# Substitutions in an antibody Fv designed against ribonuclease VapC

The target is ribonuclease VapC from Actinomycetota: MSVSVCVDSCVAFKWFAPADEPGLEEALALLRAHRDGEIALVAPSLLRAEVTNSLRYSGCGLDALQGAVQDLTRFHIEFVEPDDGILSHAAALALEHGISVYDAIFLAVAIQRKCALVSADRKAFGRITPSVCEIKLL

The starting Fv, numbered sequentially along each chain (H: marks heavy, L: light, and target residues have no prefix): VH: EVQLVESGGGLVQPGGSLRLSCAASGFEIRIYAIHWVRQAPGKGLEWVASIDGLDGGTSYADSVKGRFTISADTSKNTAYLQMNSLRAEDTAVYYCARDHNQDEDRYLDYWGQGTLVTVSS VL: DIQMTQSPSSLSASVGDRVTITCRASQSIGNYLAWYQQKPGKAPKLLIYSASTLQSGVPSRFSGSRSGTDFTLTISSLQPEDFATYYCQQSYSDSGFILTFGQGTKVEIK

Folding the sequences together gives this model.
Amino acid sequence: MSVSVCVDSCVAFKWFAPADEPGLEEALALLRAHRDGEIALVAPSLLRAEVTNSLRYSGCGLDALQGAVQDLTRFHIEFVEPDDGILSHAAALALEHGISVYDAIFLAVAIQRKCALVSADRKAFGRITPSVCEIKLL
Amino acid sequence: EVQLVESGGGLVQPGGSLRLSCAASGFEIRIYAIHWVRQAPGKGLEWVASIDGLDGGTSYADSVKGRFTISADTSKNTAYLQMNSLRAEDTAVYYCARDHNQDEDRYLDYWGQGTLVTVSS
Amino acid sequence: DIQMTQSPSSLSASVGDRVTITCRASQSIGNYLAWYQQKPGKAPKLLIYSASTLQSGVPSRFSGSRSGTDFTLTISSLQPEDFATYYCQQSYSDSGFILTFGQGTKVEIK
């Protein structure tokens, strides 16, 4: 049985980023471990839109953007739809920790799945204690 | 725009060596697989070698095993085929082609234009 | 090793004809089969993947189907630009990623 790991959009963006992207090797190691069955990547479904948007603003052409959308599907990441339960929990987390609801959805999914959240966003997640959720910052 | 461009073909004597390059643009080879496929004059397609851009794993056809080495430099977004101990039967157009590399349903969605390797004395 | 037997080796047809090309796998390969078109002097072009899924930009007159280990490429109404050589390719492997092509089918103008 593989261990679940939740990833946020900034980590997933690195899979498609230029070679000089900070934290690229750490992000690729997660993707390798997932494909090899050592871990199981999970994320809120909104990750797909956020990565696509980030790539759009990084200067990608249409073929590259559409290719990345297909690649995200082909990675076989377990995408979680934020239902009322997840959104209600995310709202509470956002207020408690002073983070956006969008960031809190990633945290809520990680908590629901009883797994760590991997992120490069120290501003959003740097103060979250292990009693709330295990955070691994890249 | 997704492109693959092969280079490095030419005329070489039997027993000689040649290094082919496959320069990729419009995508990052580090999450794809790259395959070399060759076609001898008037013949069909023959798979030669593959490299997994994500973990560096390689596979070779029996006809080239021990003589050819596939590699990749992800910082240059380029794959290579080092061909040693060349034989007349290695004469072919060599194509590189892209595989999405995320499951066992492998197909080659983009191909380069090919580069000709001629092995003759 | 998995063998792909493609038939016929060549055929002659007229514009407007229905053309059928078959590949047989020596064992079950699921739907892990692709079809390619190659015109003289050009690189192969992907037509169909996963046995029956049409690649983006490929005309709808091309279709693929599977019955057991028999796979069929059909061109419903042959056009002048369809005179080419067609290859099937499988990717099923228990021990690594190995691709196997059929020997090809040349479609010539009658």
């Amino acid at each position: 049985m593989s261990v679940s790991v939740c990833v946020d959009s900034c980590v997933a963006f690195k899979w498609f980023a230029p070679a000089d992207e900070p934290g690229l090797e750490e992000a690729l190691a997660l993707l390798r471990a997932h494909r090899d069955g050592e871990i199981a990547l999970v994320a809120p479904s909104l990750l797909r839109a956020e990565v696509t948007n980030s790539l759009r603003y990084s200067g990608c052409g249409l073929d590259a953007l559409q290719g990345a959308v297909q690649d995200l599907t082909r990675f076989h990441i377990e995408f979680v739809e934020p239902d009322d339960g997840i959104l209600s929990h995310a709202a509470a987390l956002a207020l408690e920790h002073g983070i956006s609801v969008y960031d809190a959805i990633f945290l809520a999914v990680a908590i629901q799945r009883k797994c760590a959240l991997v992120s490069a966003d120290r501003k959003a997640f740097g103060r979250i204690t292990p009693s709330v959720c295990e955070i691994k910052l890249l | 725009e997704v492109q693959l461009v092969e280079s490095g073909g030419g005329l070489v004597q039997p027993g000689g060596s040649l290094r082919l390059s496959c320069a990729a643009s419009g995508f990052e080879i580090r999450i794809y697989a790259i395959h070399w496929v060759r076609q001898a004059p008037g013949k069909g397609l023959e798979w030669v070698a593959s490299i997994d851009g994500l973990d560096g794993g390689t596979s070779y056809a029996d006809s080239v095993k021990g003589r050819f080495t596939i590699s990749a430099d992800t910082s240059k977004n380029t794959a290579y085929l080092q061909m040693n101990s060349l034989r007349a039967e290695d004469t072919a157009v060599y194509y590189c082609a892209r595989d999405h590399n995320q499951d066992e349903d492998r197909y080659l969605d983009y191909w380069g234009q090919g580069t000709l390797v001629t092995v003759s004395s | 090793d998995i063998q792909m037997t493609q038939s016929p080796s060549s055929l002659s047809a007229s514009v407007g004809d229905r053309v059928t090309i078959t590949c047989r796998a020596s064992q079950s390969i699921g739907n892990y089969l692709a079809w390619y078109q190659q015109k003289p002097g050009k690189a192969p072009k992907l037509l169909i993947y996963s046995a029956s899924t049409l690649q983006s930009g490929v005309p709808s007159r091309f279709s693929g189907s599977r019955s057991g280990t028999d796979f069929t490429l059909t061109i419903s109404s042959l056009q002048p630009e369809d005179f080419a050589t067609y290859y099937c390719q499988q990717s099923y492997s228990d021990s690594g990623f190995i691709l196997t092509f059929g020997q090809g089918t040349k479609v010539e103008i009658k």

All structures and binding outcomes here come from computation, not from experiment.

## Trial 1: H:E28R

H:E28R improves predicted binding. The original glutamate in CDR-H1 only grazes target F16 and A17, whereas arginine lies against F16 and donates a hydrogen bond to its backbone. H:I31, H:Y32 and H:H100 also gain interactions with target R74, so the benefit may extend beyond the substituted site. The substitution is carried forward.

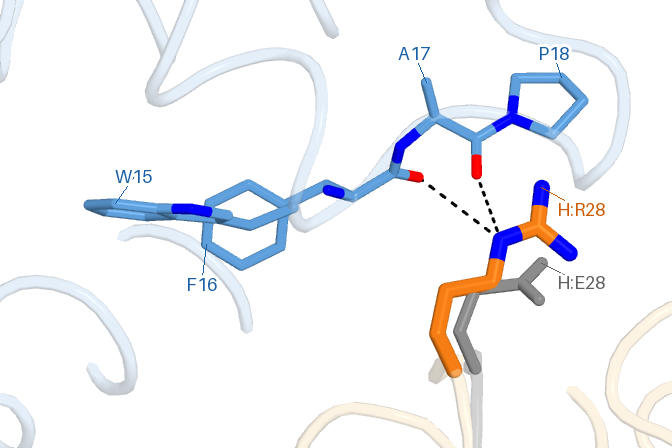
H:E28R beside target W15, F16, A17 and P18, with the old side chain gray, the new one orange and target residues blue. Only one of the repeated predictions is pictured each time, with dashes for its possible hydrogen bonds; a bond that most other predictions lack is treated as absent in the text.

## Trial 2: H:R28I/H:D52G

H:R28I/H:D52G is predicted to be severely damaging. Isoleucine cannot make the side-chain hydrogen bond to F16, and glycine removes the CDR-H2 carboxylate that pairs with target R35. The model finds no reliable placement for this variant, so its contacts are unknown, and neither substitution can be blamed alone. Both are discarded.

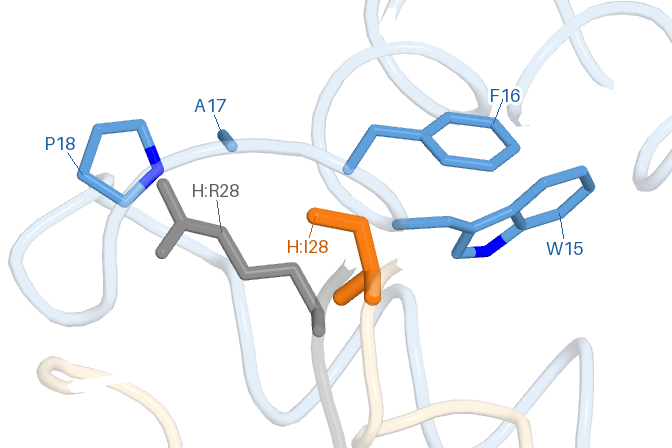
H:R28I with target W15, F16, A17 and P18.

## Trial 3: H:R30K/H:D55N

Predicted binding is reduced by H:R30K/H:D55N. In CDR-H1, arginine hydrogen-bonds to the backbone of target K14, W15 and A17 and rests against L24 and L28; lysine keeps only the L28 contact. In CDR-H2, neutral asparagine loses the aspartate's salt bridge to R35 and scarcely reaches R32. The R74 interactions gained in trial 1 also disappear. Either substitution could be responsible, and neither is kept.

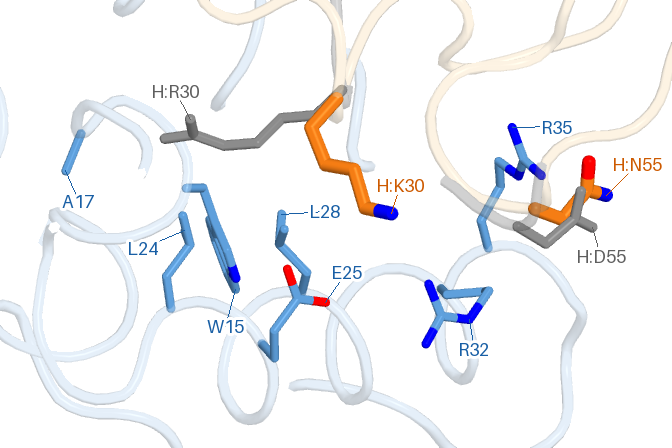
H:R30K/H:D55N among target residues including W15, A17, L24, L28, R32 and R35.

## Trial 4: H:D55K

H:D55K is expected to hurt binding. Lysine forms a salt bridge with target D36, but it replaces the aspartate's attraction to R35 with a close approach of positive charges. The R74 interactions from trial 1 are again lost. Pairing with R35 appears more valuable here than pairing with D36, and the aspartate stays.

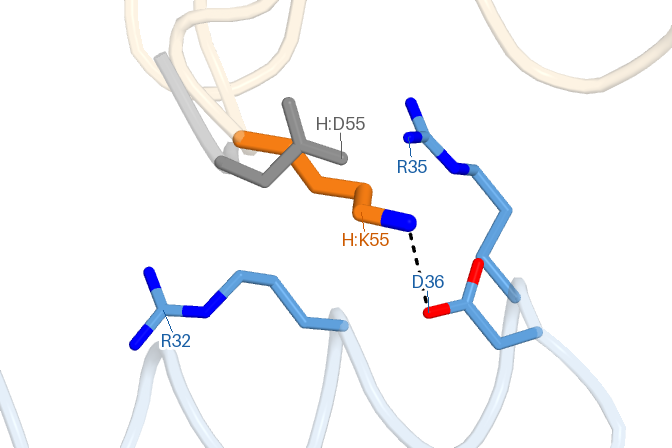
H:D55K next to target R32, R35 and D36.

## Trial 5: H:H100F/H:N101P

The CDR-H3 pair H:H100F/H:N101P is predicted to be beneficial. Where histidine makes a backbone hydrogen bond with R74, phenylalanine settles against D71, R74 and F75. Proline gives up the asparagine's hydrogen bond to R35, although it may stiffen the loop.

Nearby, H:D103 gains a salt bridge to R74 and a hydrogen bond to target H76, and H:Y107 hydrogen-bonds to R74, while H:I31 and H:Y32 lose some contacts. The gain may reflect this whole rearrangement, and both substitutions are carried forward.

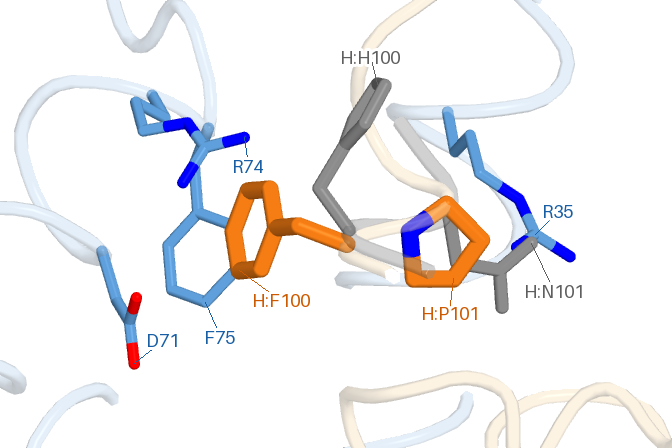
H:H100F/H:N101P with target R35, D71, R74 and F75.

## Trial 6: L:G96S

L:G96S leaves predicted binding essentially unchanged. Neither glycine nor serine at this CDR-L3 position makes lasting contact with the target, which probably explains the indifference. A new contact between H:I31 and target W15 brings no evident benefit, and the best design so far retains glycine.

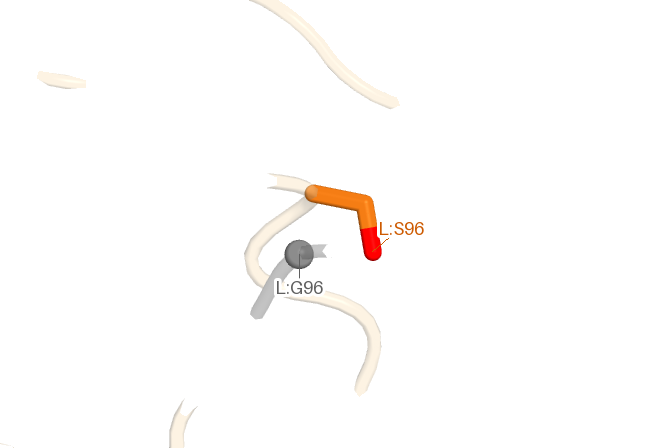
L:G96S, with no target residue close enough to be drawn.

## Trial 7: H:Q102F

With H:Q102F, the Fv is more likely to bind, by the model. Glutamine at this CDR-H3 position touches only F75, while phenylalanine also reaches L31 and R35. An aromatic ring plausibly suits the nonpolar surface offered by leucine, phenylalanine and the aliphatic part of arginine. H:D55 also comes against R32, though near the like charge of D36. The substitution joins the best design so far.

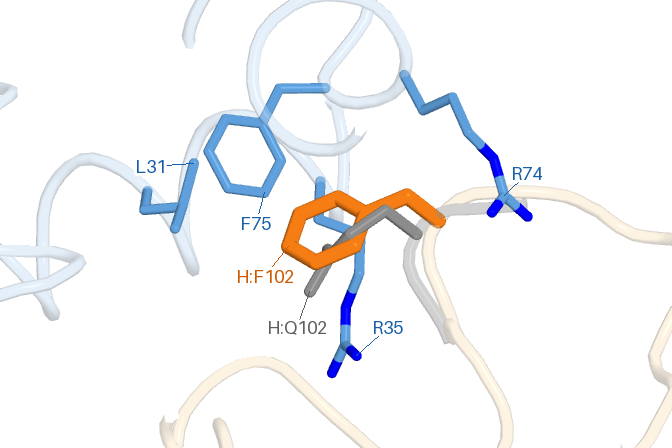
H:Q102F beside target L31, R35, R74 and F75.

## Trial 8: H:D52W

H:D52W is predicted to be deleterious. The aspartate's salt bridge to R35 disappears, and tryptophan, despite its size, finds no stable contact in return. Elsewhere, H:R28 gains contact with P18 and H:D103 loses its hydrogen bond to H76. The missing charge pair is the simplest explanation, and aspartate is retained.

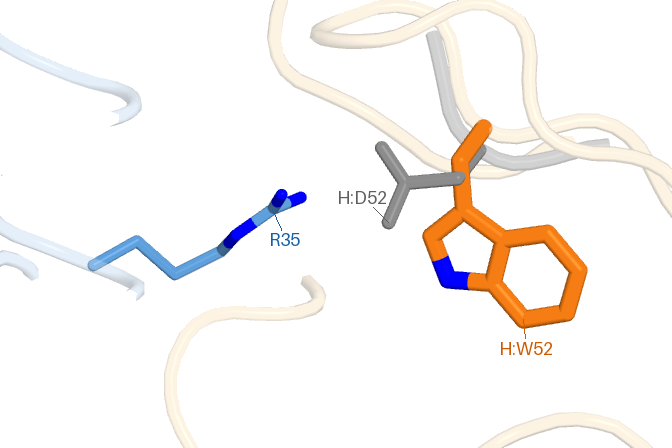
H:D52W with target R35.

## Trial 9: H:F100L/H:Y107R

H:F100L/H:Y107R is predicted to be neutral. Leucine covers D71, R74 and F75 as phenylalanine does and adds a backbone hydrogen bond with R74. H:R107 loses the tyrosine's hydrogen bond to R74 and puts a positive charge beside it. These CDR-H3 changes may each matter little, or a gain may offset a loss. The pair is not adopted.

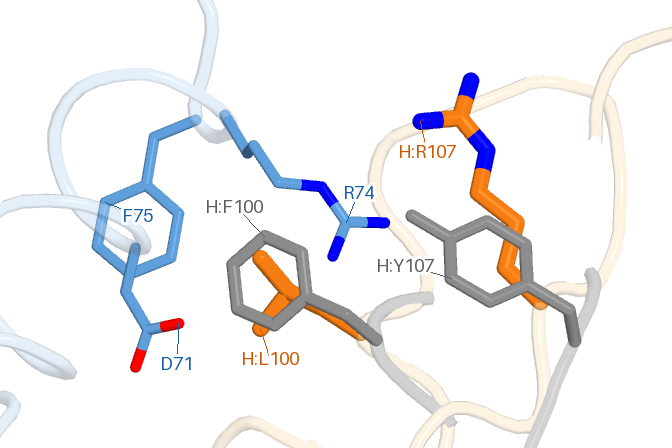
H:F100L/H:Y107R near target D71, R74 and F75.

## Trial 10: H:I31V/H:L54Y

H:I31V/H:L54Y greatly reduces predicted binding. In CDR-H1, the shorter valine touches W15 instead of F16 and F75. In CDR-H2, tyrosine preserves the leucine's contacts with R32 and R35 but loses target L31. The salt bridge from H:D55 to R35 and the hydrogen bond from H:R30 to K14 also break. Altered nonpolar fit at either site could unsettle these neighbors, and both substitutions are dropped.

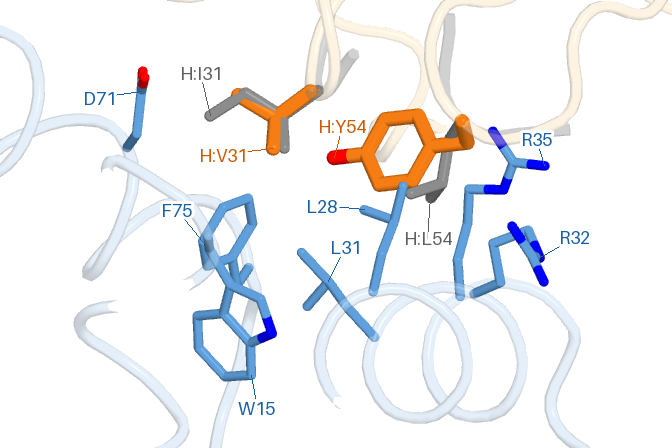
H:I31V/H:L54Y among target W15, L28, L31, R32, R35, D71 and F75.

## Trial 11: H:L54E/H:D103E

H:L54E/H:D103E makes binding less likely, by the model. H:E54 stays against R32 and R35 but loses the hydrophobic contact with L31 and forms no salt bridge. H:E103 keeps the salt bridge to R74, yet touches H76 without hydrogen-bonding to it. Either loss could contribute, and the best design so far stands.

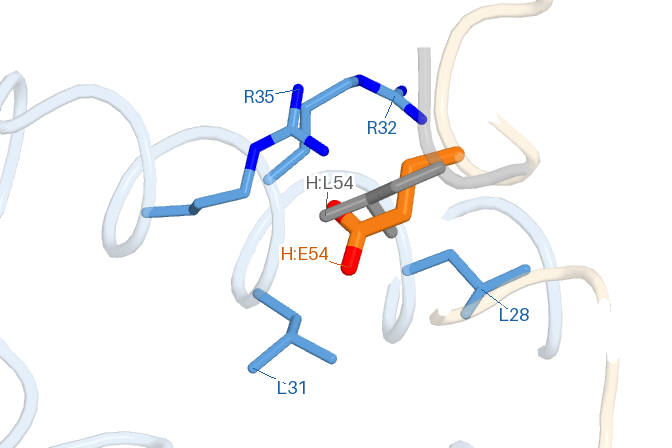
H:L54E with target L28, L31, R32 and R35.

## Trial 12: H:R30T

H:R30T is predicted to be tolerated, with binding about the same. Threonine retains contact with L28 but loses L24 and the arginine's hydrogen bonds to the target backbone. New contacts from H:R28 to A17 and P18, and from H:I31 to W15, may compensate. This result hints that H:D55N contributes to the decline in trial 3, although lysine need not behave like threonine. Arginine is retained.

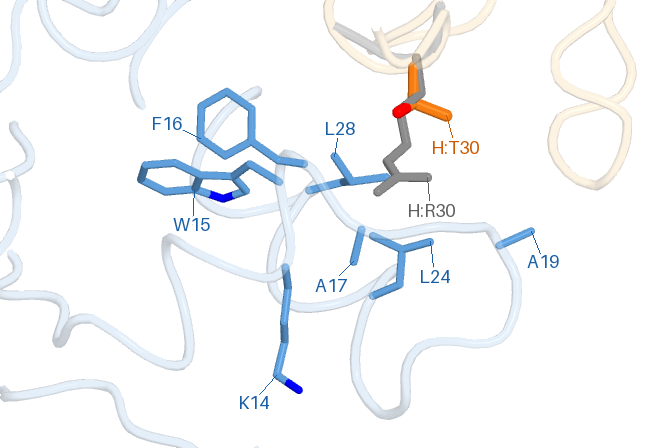
H:R30T beside target K14, W15, F16, A17, A19, L24 and L28.

## Trial 13: H:L54D

H:L54D is expected to hurt binding severely. Aspartate gains a salt bridge to R32 but gives up the leucine's contacts with L31 and R35 and its backbone hydrogen bond with R32. Farther away, H:R28 no longer rests against F16, and H:D103 loses its hydrogen bond to H76. A charge pair apparently cannot replace the leucine's nonpolar fit, and the substitution is rejected.

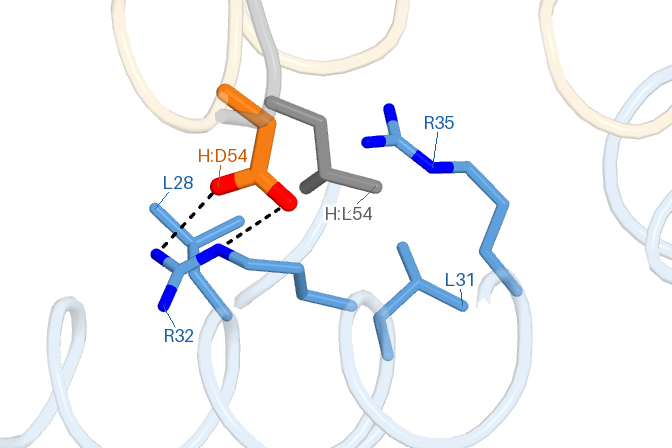
H:L54D next to target L28, L31, R32 and R35.

## Trial 14: H:L54W

H:L54W is predicted to be strongly deleterious. Tryptophan keeps contact with L31, R32 and R35 and even reaches L28. However, the backbone hydrogen bond with R32 is lost, and neighboring H:D55 loses both its R32 contact and its salt bridge to R35. H:R28 also comes away from F16. As may happen with tyrosine, the bulky ring seems to disturb the seating of the loop. Leucine stays.

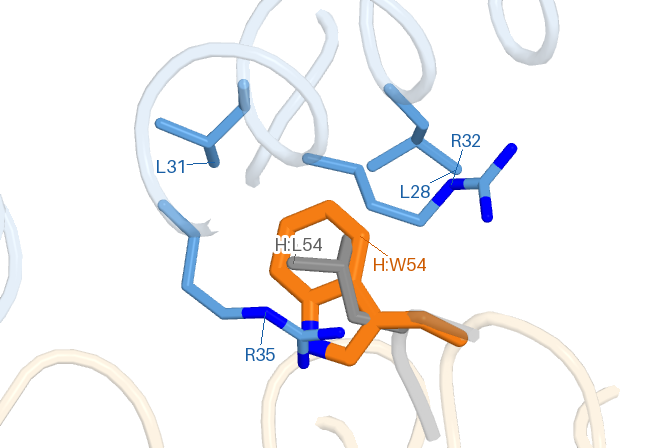
H:L54W with target L28, L31, R32 and R35.

## The final design: H:E28R/H:H100F/H:N101P/H:Q102F

The best design overall is the one reached in trial 7. Its predicted binding is greatly improved over the start, and its interface is modelled with confidence.

Final sequence: VH: EVQLVESGGGLVQPGGSLRLSCAASGFRIRIYAIHWVRQAPGKGLEWVASIDGLDGGTSYADSVKGRFTISADTSKNTAYLQMNSLRAEDTAVYYCARDFPFDEDRYLDYWGQGTLVTVSS VL: DIQMTQSPSSLSASVGDRVTITCRASQSIGNYLAWYQQKPGKAPKLLIYSASTLQSGVPSRFSGSRSGTDFTLTISSLQPEDFATYYCQQSYSDSGFILTFGQGTKVEIK

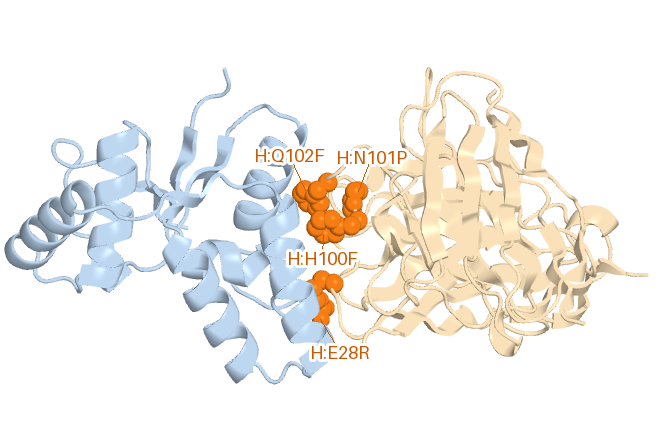
The final complex, with the target pale blue, the binder pale orange and the side chains of H:E28R/H:H100F/H:N101P/H:Q102F as orange spheres.

## What the predictions favor

The predictions favor a heavy-chain interface that covers target L31 and F75 with nonpolar side chains and offers acidic partners to R35 and R74. In CDR-H3, phenylalanine is preferred to glutamine at H:102, while H:F100 and H:P101 are supported only as a pair. Leucine at H:100 is tolerated alongside H:Y107R. H:D103 pairs with R74, though no trial isolates its contribution.

In CDR-H2, the model prefers a medium-sized hydrophobic residue, leucine, at H:54, with aspartates at H:52 and H:55 to engage R35. In CDR-H1, it prefers arginine to glutamate at H:28, beside F16. H:I31 contacts F16 and F75, and H:Y32 hydrogen-bonds to D71. H:30 accepts threonine despite the arginine's extensive contacts, and L:96 accepts serine.

The changes to avoid, by these predictions, are acidic or bulky aromatic residues at H:54 and substitutions that remove the carboxylates facing R35. An added salt bridge or a broader contact is not expected to help when it costs the existing fit of that loop.